Target, UspA domain protein: MFDVIVWATDGSANADLALDYVRKLAESGRSRVVVVHVKEIIVGRGAGPVHLDEDELQQKIQGQVNDLKSAGIDASLRAHPAPAGHAAHITADSAREEGADLIVVGTRGLGPIAGLLLGSVTQRLLQVAPCPVLAVPAS

Starting minibinder: MVLTKAQFRARLGIGIDPDNSKPMLLLRLKEEPDSTLVFFAQNYDNPSDTAILYYNPKTGEFKEEKQ

Structure prediction before any mutation:
């Protein structure tokens, strides 16, 4: 069905729930999966990377990519350092470069404030993505 | 209504000419017990343009249900 799928992940549980659907779509369509992880850096005072758990997170995401490969899916990881607020543009640029025909993201489930269900990254991604965006809510 | 693969891709906005204003779709995905995936598709540029789409990856069947 889809030829090239971008899965954008920040390593969160919401992103992990979306991975199950990426796997199902990729297995049936024999899709190539490009996993995009934006490593957020804090612009300002002081210092180098501010994600104290970034090494552990990167190991987790690499493990997820390896699991996709073990399932017979053509998968690769693109890790991008970027300032806060740039994740959507980095994801969209990666999708454009790879010729993606679907971007998959996790999002929060239904809550009392509908605008927050998508998150700021997903809302911006819908404005700039070169292809459809599949948002998978937690419930 | 049963859709062809091409009709289903068109409803998702896949292959829209990037030189025109193209719809950006917000999709919600869930799975029915028979492995059918359910998509809520919305044209970002025209939010009243919506569809409920169904895809069974095990059978290859595509369906649309009007709202």
């Amino acid at each position: 069905m889809f030829d090239v799928i971008v899965w954008a992940t920040d390593g969160s549980a919401n992103a992990d729930l979306a991975l199950d659907y990426v796997r199902k779509l990729a297995e049936s369509g024999r899709s190539r999966v490009v996993v995009v992880h934006v490593k957020e850096i804090i612009v300002g005072r002081g210092a180098g990377p501010v994600h104290l758990d970034e090494d552990e997170l990167q190991q987790k995401i690499q493990g997820q990519v390896n699991d996709l490969k073990s399932a017979g899916i053509d998968a690769s990881l693109r890790a991008h350092p970027a300032p806060a607020g740039h994740a959507a543009h980095i994801t969209a640029d990666s999708a454009r470069e790879e010729g993606a025909d679907l971007i998959v993201v996790g999002t929060r489930g239904l809550g009392p404030i509908a605008g927050l269900l998508l998150g700021s990254v997903t809302q911006r991604l819908l404005q700039v993505a070169p292809c459809p965006v599949l948002a998978v809510p937690a419930s | 209504m049963v859709l062809t693969k091409a009709q289903f891709r068109a409803r998702l906005g896949i292959g829209i000419d990037p030189d025109n204003s193209k719809p950006m779709l917000l999709l919600r995905l869930k799975e029915e017990p028979d492995s059918t995936l359910v998509f809520f598709a919305q044209n970002y540029d025209n939010p009243s343009d919506t569809a409920i789409l169904y895809y069974n990856p095990k059978t290859g069947e595509f369906k649309e249900e009007k709202q």

All structures and outcomes below are predictions from a structural model, plausible but not verified by measurement.

## Design 1: Leu26 to Trp

Placed in the starting binder, Leu26 to Trp seemed inconsequential for predicted binding. On the binder's first strand, the leucine had rested against target Leu126, whereas the indole lay against target Leu116. One hydrophobic contact apparently substituted for another, and the start remained the incumbent.

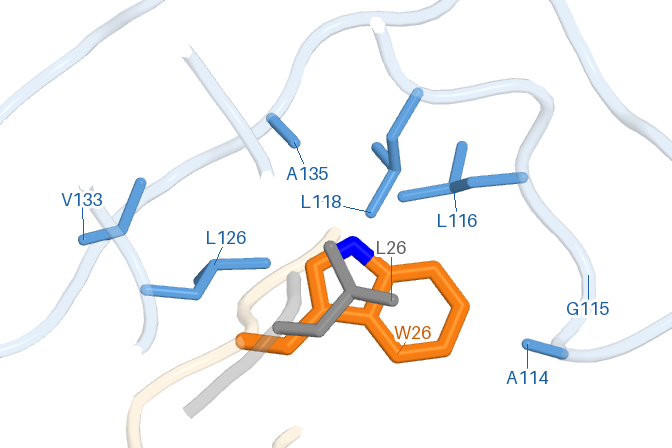
Binder Leu26 (gray) to Trp (orange), with target residues including Leu116, Leu118 and Leu126 in blue. These views use one predicted model apiece and draw its polar contacts as dashes; only those that persist from model to model count as bonds in the text.

## Design 2: Phe39 to Tyr

The binder bearing Phe39 to Tyr was predicted to stick far worse than the incumbent. The phenylalanine, on the second strand, had only grazed target Phe2 and Leu25, and the variant could not be placed reliably. The added hydroxyl may have been poorly tolerated among these nonpolar neighbours.

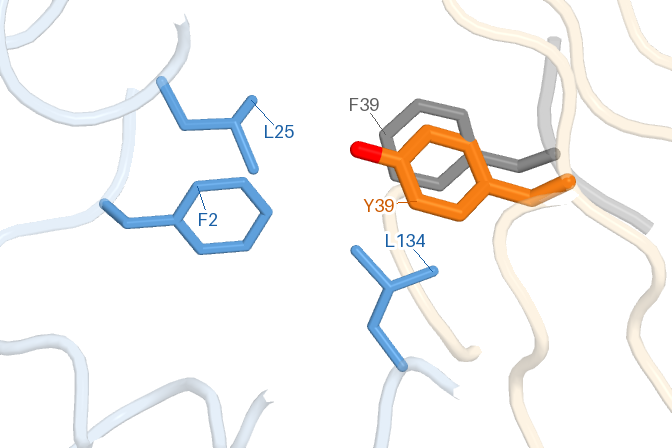
Binder Phe39 to Tyr, laid onto the earlier design's pose, with target Phe2, Leu25 and Leu134.

## Design 3: Pro57 to Leu

Predicted affinity for the Pro57 to Leu variant went up. The loop proline had scarcely reached target Ser28, while leucine settled against Lys24, Leu25 and Ser28 of the target helix and made a backbone hydrogen bond to that serine. Longer nonpolar reach and a backbone freed from the proline ring probably helped. This design became the incumbent.

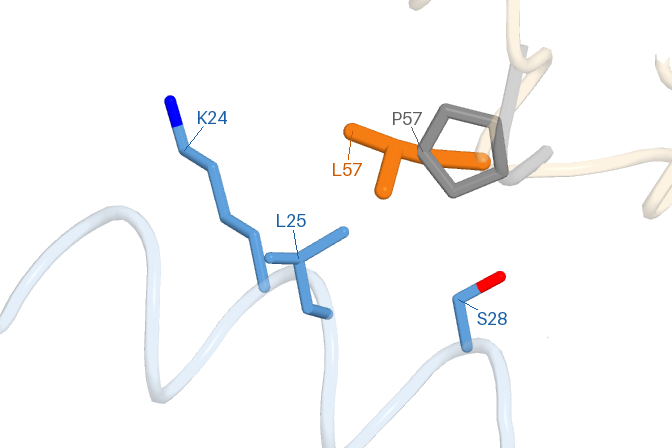
Binder Pro57 to Leu, with target Lys24, Leu25 and Ser28.

## Design 4: Ile14 to His

With Ile14 mutated to His, the binder was expected to bind less strongly. This loop isoleucine had lain against target Phe2, Asp101 and Pro132. Histidine kept Pro132 and hydrogen-bonded to the target backbone at Ala129 and Cys131, but neither it nor binder Leu12 covered Phe2. The polar bonds apparently did not repay the lost hydrophobic packing.

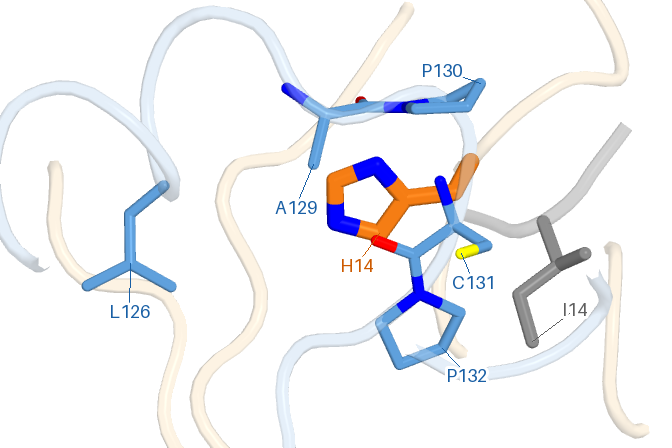
Binder Ile14 to His, with the old binder laid onto the new pose, near target Ala129, Pro130, Cys131 and Pro132.

## Design 5: Leu37 to Met and Tyr44 to Thr

Together, Leu37 to Met and Tyr44 to Thr appeared to make little difference to modelled binding. On the second strand, methionine preserved the leucine's contacts with target Tyr21 and Leu25 and added Lys24. In the loop, the shorter threonine largely gave up the tyrosine's contact with target Leu126. The effects may have cancelled or each been small, and neither mutation was kept.

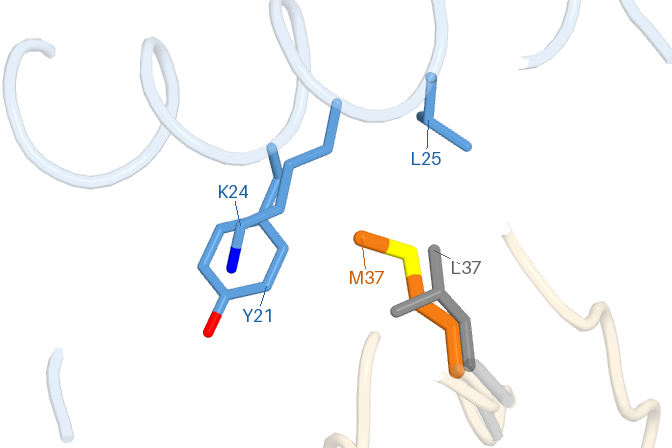
Binder Leu37 to Met, with target Tyr21, Lys24 and Leu25.

## Design 6: Phe39 to Ala

The binder carrying Phe39 to Ala was computed to hold the target far worse than the incumbent. There the ring had leaned on target Leu134, and without it no dependable pose emerged. Since tyrosine also fared badly, the position probably required both bulk and a wholly nonpolar side chain, whether for the interface or the binder's own fold.

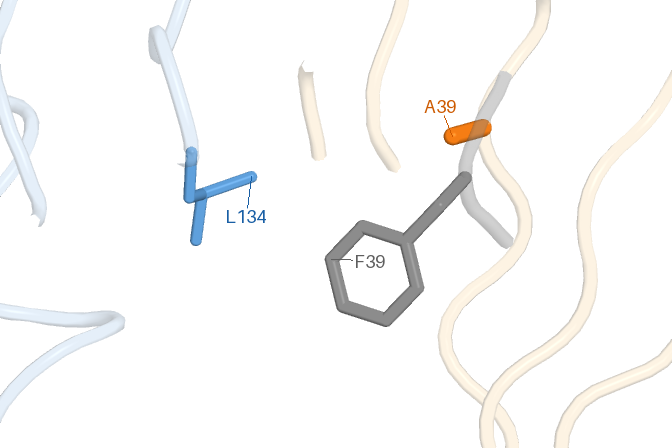
Binder Phe39 to Ala, with target Leu134.

## Design 7: Arg28 to Leu

Predicted affinity rose for the Arg28 to Leu variant. Both residues, on the first strand, touched target Tyr21 and paired backbone to backbone with target Ala135, but leucine also met target Val136. A branched hydrocarbon likely suited this nonpolar strand edge better than a long charged side chain. The mutation joined Leu57 in the incumbent.

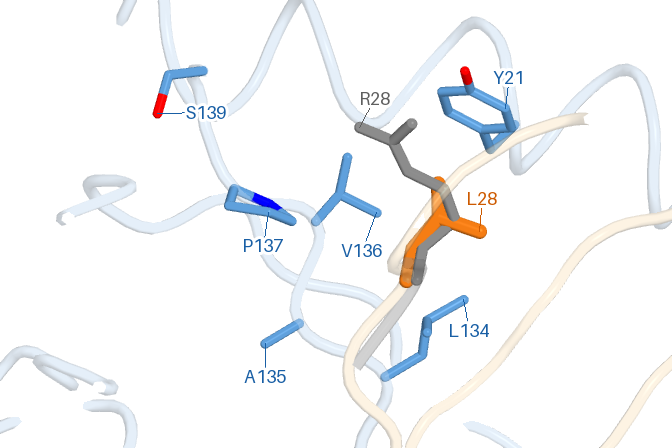
Binder Arg28 to Leu, with target residues including Tyr21, Ala135 and Val136.

## Design 8: Leu12 to Tyr

Once Leu12 was changed to Tyr, the binder was predicted to bind less strongly. The leucine, on the first helix, had covered target Phe2, whereas tyrosine merely brushed target Pro132. Binder Ile14 also lost Phe2, although binder Phe8 gained it. The larger, more polar ring may have disturbed this hydrophobic cluster.

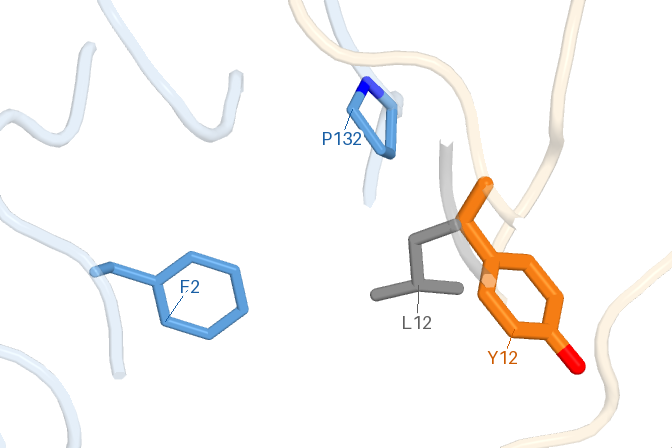
Binder Leu12 to Tyr, with target Phe2 and Pro132.

## Design 9: Met24 to Leu and Leu57 to Tyr

In the incumbent, Met24 to Leu with Leu57 to Tyr seemed unfavorable to predicted binding. Binder position 24, on the first strand, retained its contact with target Pro132 and its backbone pairing with Val133. Binder Tyr57 kept target Lys24 and the hydrogen bond to Ser28 but no longer nestled against Leu25 or Ser28. That suggested a poorer fit for the flat ring, though neither mutation was tested alone.

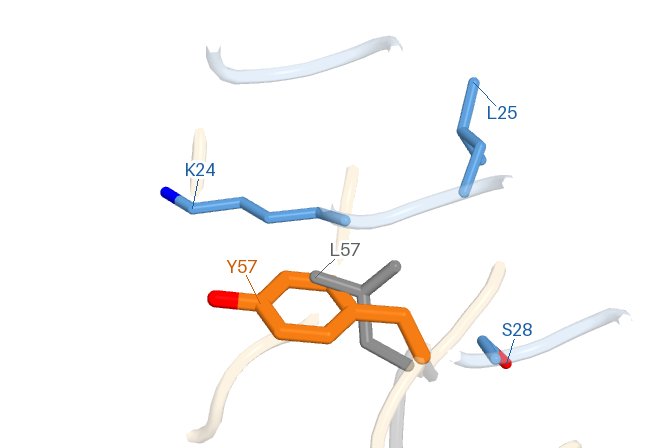
Binder Leu57 to Tyr, with target Lys24, Leu25 and Ser28.

## Design 10: Ile14 to Asn

The binder bearing Ile14 to Asn was modelled as sticking worse than the incumbent. Asparagine surrendered the isoleucine's contacts with target Phe2, Asp101 and Pro132 and only skimmed Pro130. Binder Leu12 also shifted from target Phe2 to Pro132. A small amide was presumably a poor cover for this mostly nonpolar patch.

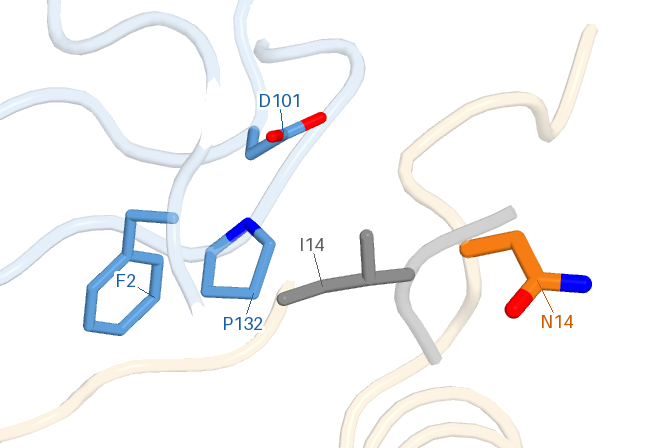
Binder Ile14 to Asn, with target Phe2, Asp101 and Pro132.

## Design 11: Ile14 to Tyr

Predicted affinity for the Ile14 to Tyr variant went down. Tyrosine retained target Asp101 and Pro132 and added a hydrogen bond to the Asp101 backbone. Yet, as with histidine and asparagine, binder positions 12 and 14 both lost target Phe2, which made that loss a plausible common cause.

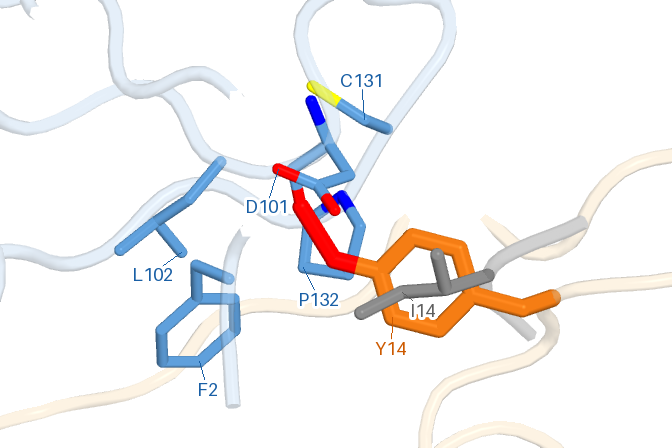
Binder Ile14 to Tyr, with target residues including Phe2, Asp101 and Pro132.

## Design 12: Leu26 to Tyr and Phe39 to Tyr

Given both Leu26 to Tyr and Phe39 to Tyr, the binder was expected to bind far less strongly. In the incumbent, both original side chains pressed on target Leu134, and the backbone of binder Leu26 paired with target Val133 and Ala135. The variant gave no trustworthy complex. Phe39 to Tyr had done similar damage alone, so the effect of Leu26 to Tyr could not be judged.

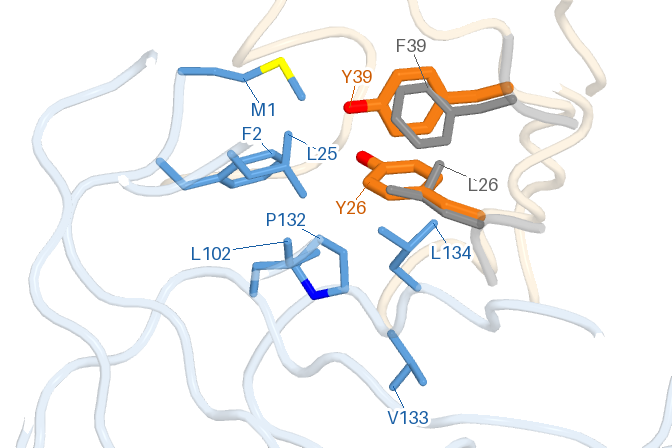
Binder Leu26 to Tyr and Phe39 to Tyr, with target residues including Phe2, Leu25, Val133 and Leu134.

## Design 13: Phe8 to Leu and Leu28 to His

Combining Phe8 to Leu with Leu28 to His appeared unfavorable to computed binding. Binder position 8, on the first helix, still touched target Met1. Histidine kept target Tyr21 and the backbone bond to Ala135 but, like the earlier arginine, missed Val136. This fitted a nonpolar preference at binder position 28, although the helix mutation may have contributed, as binder Arg9 and Tyr55 also lost interactions with target Met1.

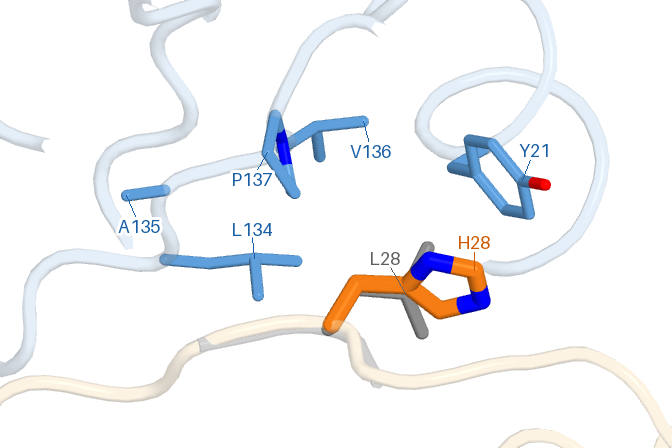
Binder Leu28 to His, with target residues including Tyr21, Ala135 and Val136.

## Design 14: Pro23 to Arg and Phe62 to Leu

The binder with Pro23 to Arg and Phe62 to Leu was predicted to stick better than the incumbent, and replaced it. The loop proline had hardly met target Leu126, whereas arginine lay along target Gln127 and hydrogen-bonded to its backbone. Binder Tyr44 also gained a hydrogen bond to that glutamine. On the fourth strand, leucine simply maintained the phenylalanine's contact with target Met1. The contacts pointed toward the arginine, but no design separated the mutations.

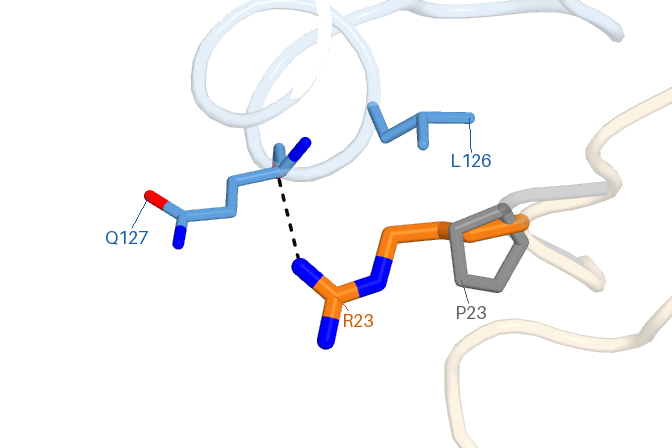
Binder Pro23 to Arg, with target Leu126 and Gln127.

## Design 15: Lys5 to Glu and Lys63 to Arg

Predicted affinity for the variant with Lys5 to Glu and Lys63 to Arg stayed about the same. Binder position 5, on the first helix, touched target Met1 with either charge, probably through its aliphatic stem. Position 63, on the binder's fourth strand, had no lasting target contact before or after. The incumbent stood.

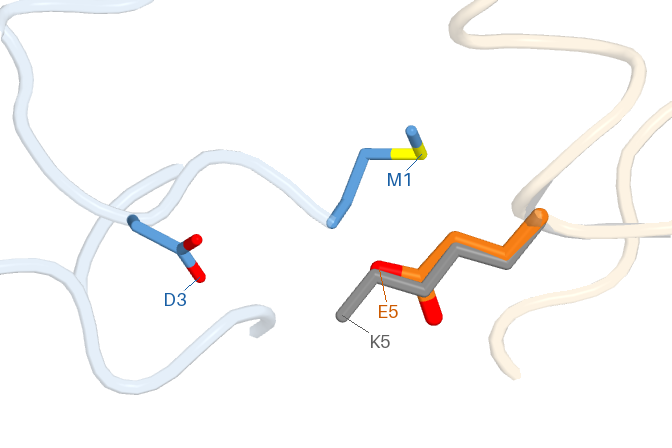
Binder Lys5 to Glu, with target Met1 and Asp3.

## Design 16: Leu25 to Phe and Leu37 to Pro

After the mutations Leu25 to Phe and Leu37 to Pro, the binder was expected to bind less strongly. On the first strand, phenylalanine kept target Leu126 and added Ala135. Proline kept target Tyr21, but both it and binder Leu57 lost target Leu25. Lacking a backbone amide hydrogen, proline may have distorted the second strand, though its effect was not isolated.

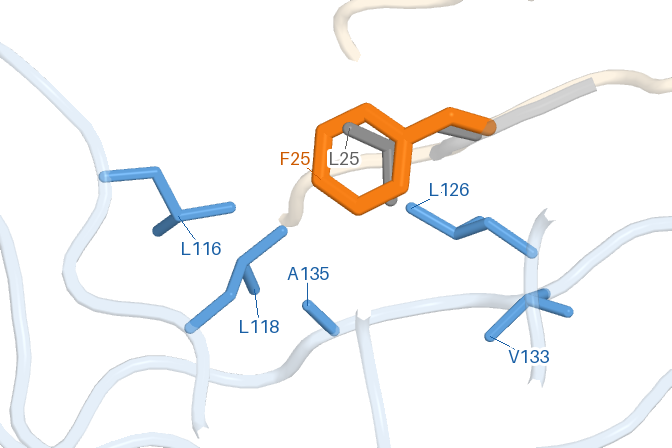
Binder Leu25 to Phe, with target residues including Leu126 and Ala135.

## Design 17: Phe40 to Met and Tyr55 to Gln

Phe40 to Met with Tyr55 to Gln seemed inconsequential for predicted binding. Binder position 40, on the second strand, never engaged the target steadily. On the third strand, the tyrosine had touched target Met1 and Leu25 and hydrogen-bonded to Ser28, while glutamine bonded to the Met1 backbone instead. That bond and a new salt bridge between binder Arg9 and target Asp3 may have offset the losses. Neither mutation was kept.

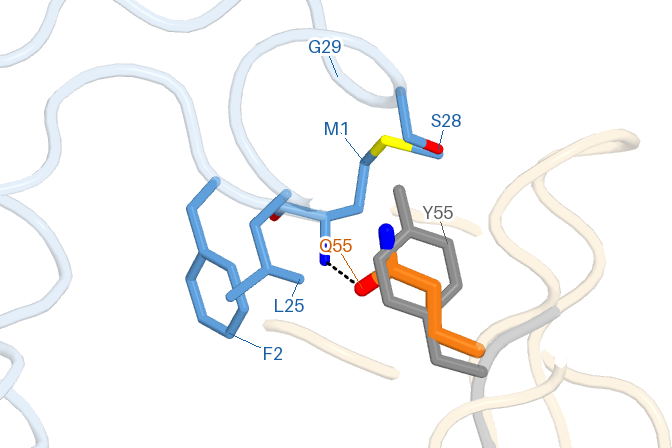
Binder Tyr55 to Gln, with target residues including Met1, Leu25 and Ser28.

## The resulting binder and the target's preferences

Design 14 was the best overall, with predicted binding far better than the start and a confidently modelled interface. It carried Pro23 to Arg, Arg28 to Leu, Pro57 to Leu and Phe62 to Leu.

Final sequence: MVLTKAQFRARLGIGIDPDNSKRMLLLLLKEEPDSTLVFFAQNYDNPSDTAILYYNLKTGELKEEKQ

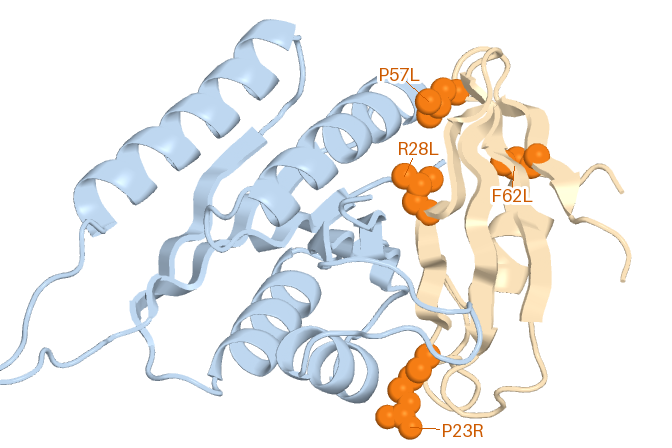
The final complex, with the target pale blue, the binder pale orange and side chains that differ from the start as orange spheres.

The predictions favored a binder strand paired with target Val133 and Ala135 through the backbones of positions 24, 26 and 28, with nonpolar side chains around it. Binder Phe39, against target Leu134, was the most sensitive residue tested, tolerating neither alanine nor tyrosine. Leucine was favored at binder position 28, against target Tyr21 and Val136, and at position 57, against target Lys24, Leu25 and Ser28. Aliphatic Leu12 and Ile14 were the binder's preferred cover for target Phe2.

Polar contacts complemented this packing: binder Arg23 and Tyr44 bonded to target Gln127, and binder Arg9 and Glu31 formed salt bridges with target Asp101 and Lys24, respectively. Binder positions 5, 40, 44, 55 and 63 accepted the replacements tried, though only in paired mutations.

The predictions disfavored polar or bulky aromatic replacements at binder positions 12 and 14, even those that added hydrogen bonds. Less certainly, since each came with a second mutation, they also argued against His28, Pro37 and Tyr57 in the binder.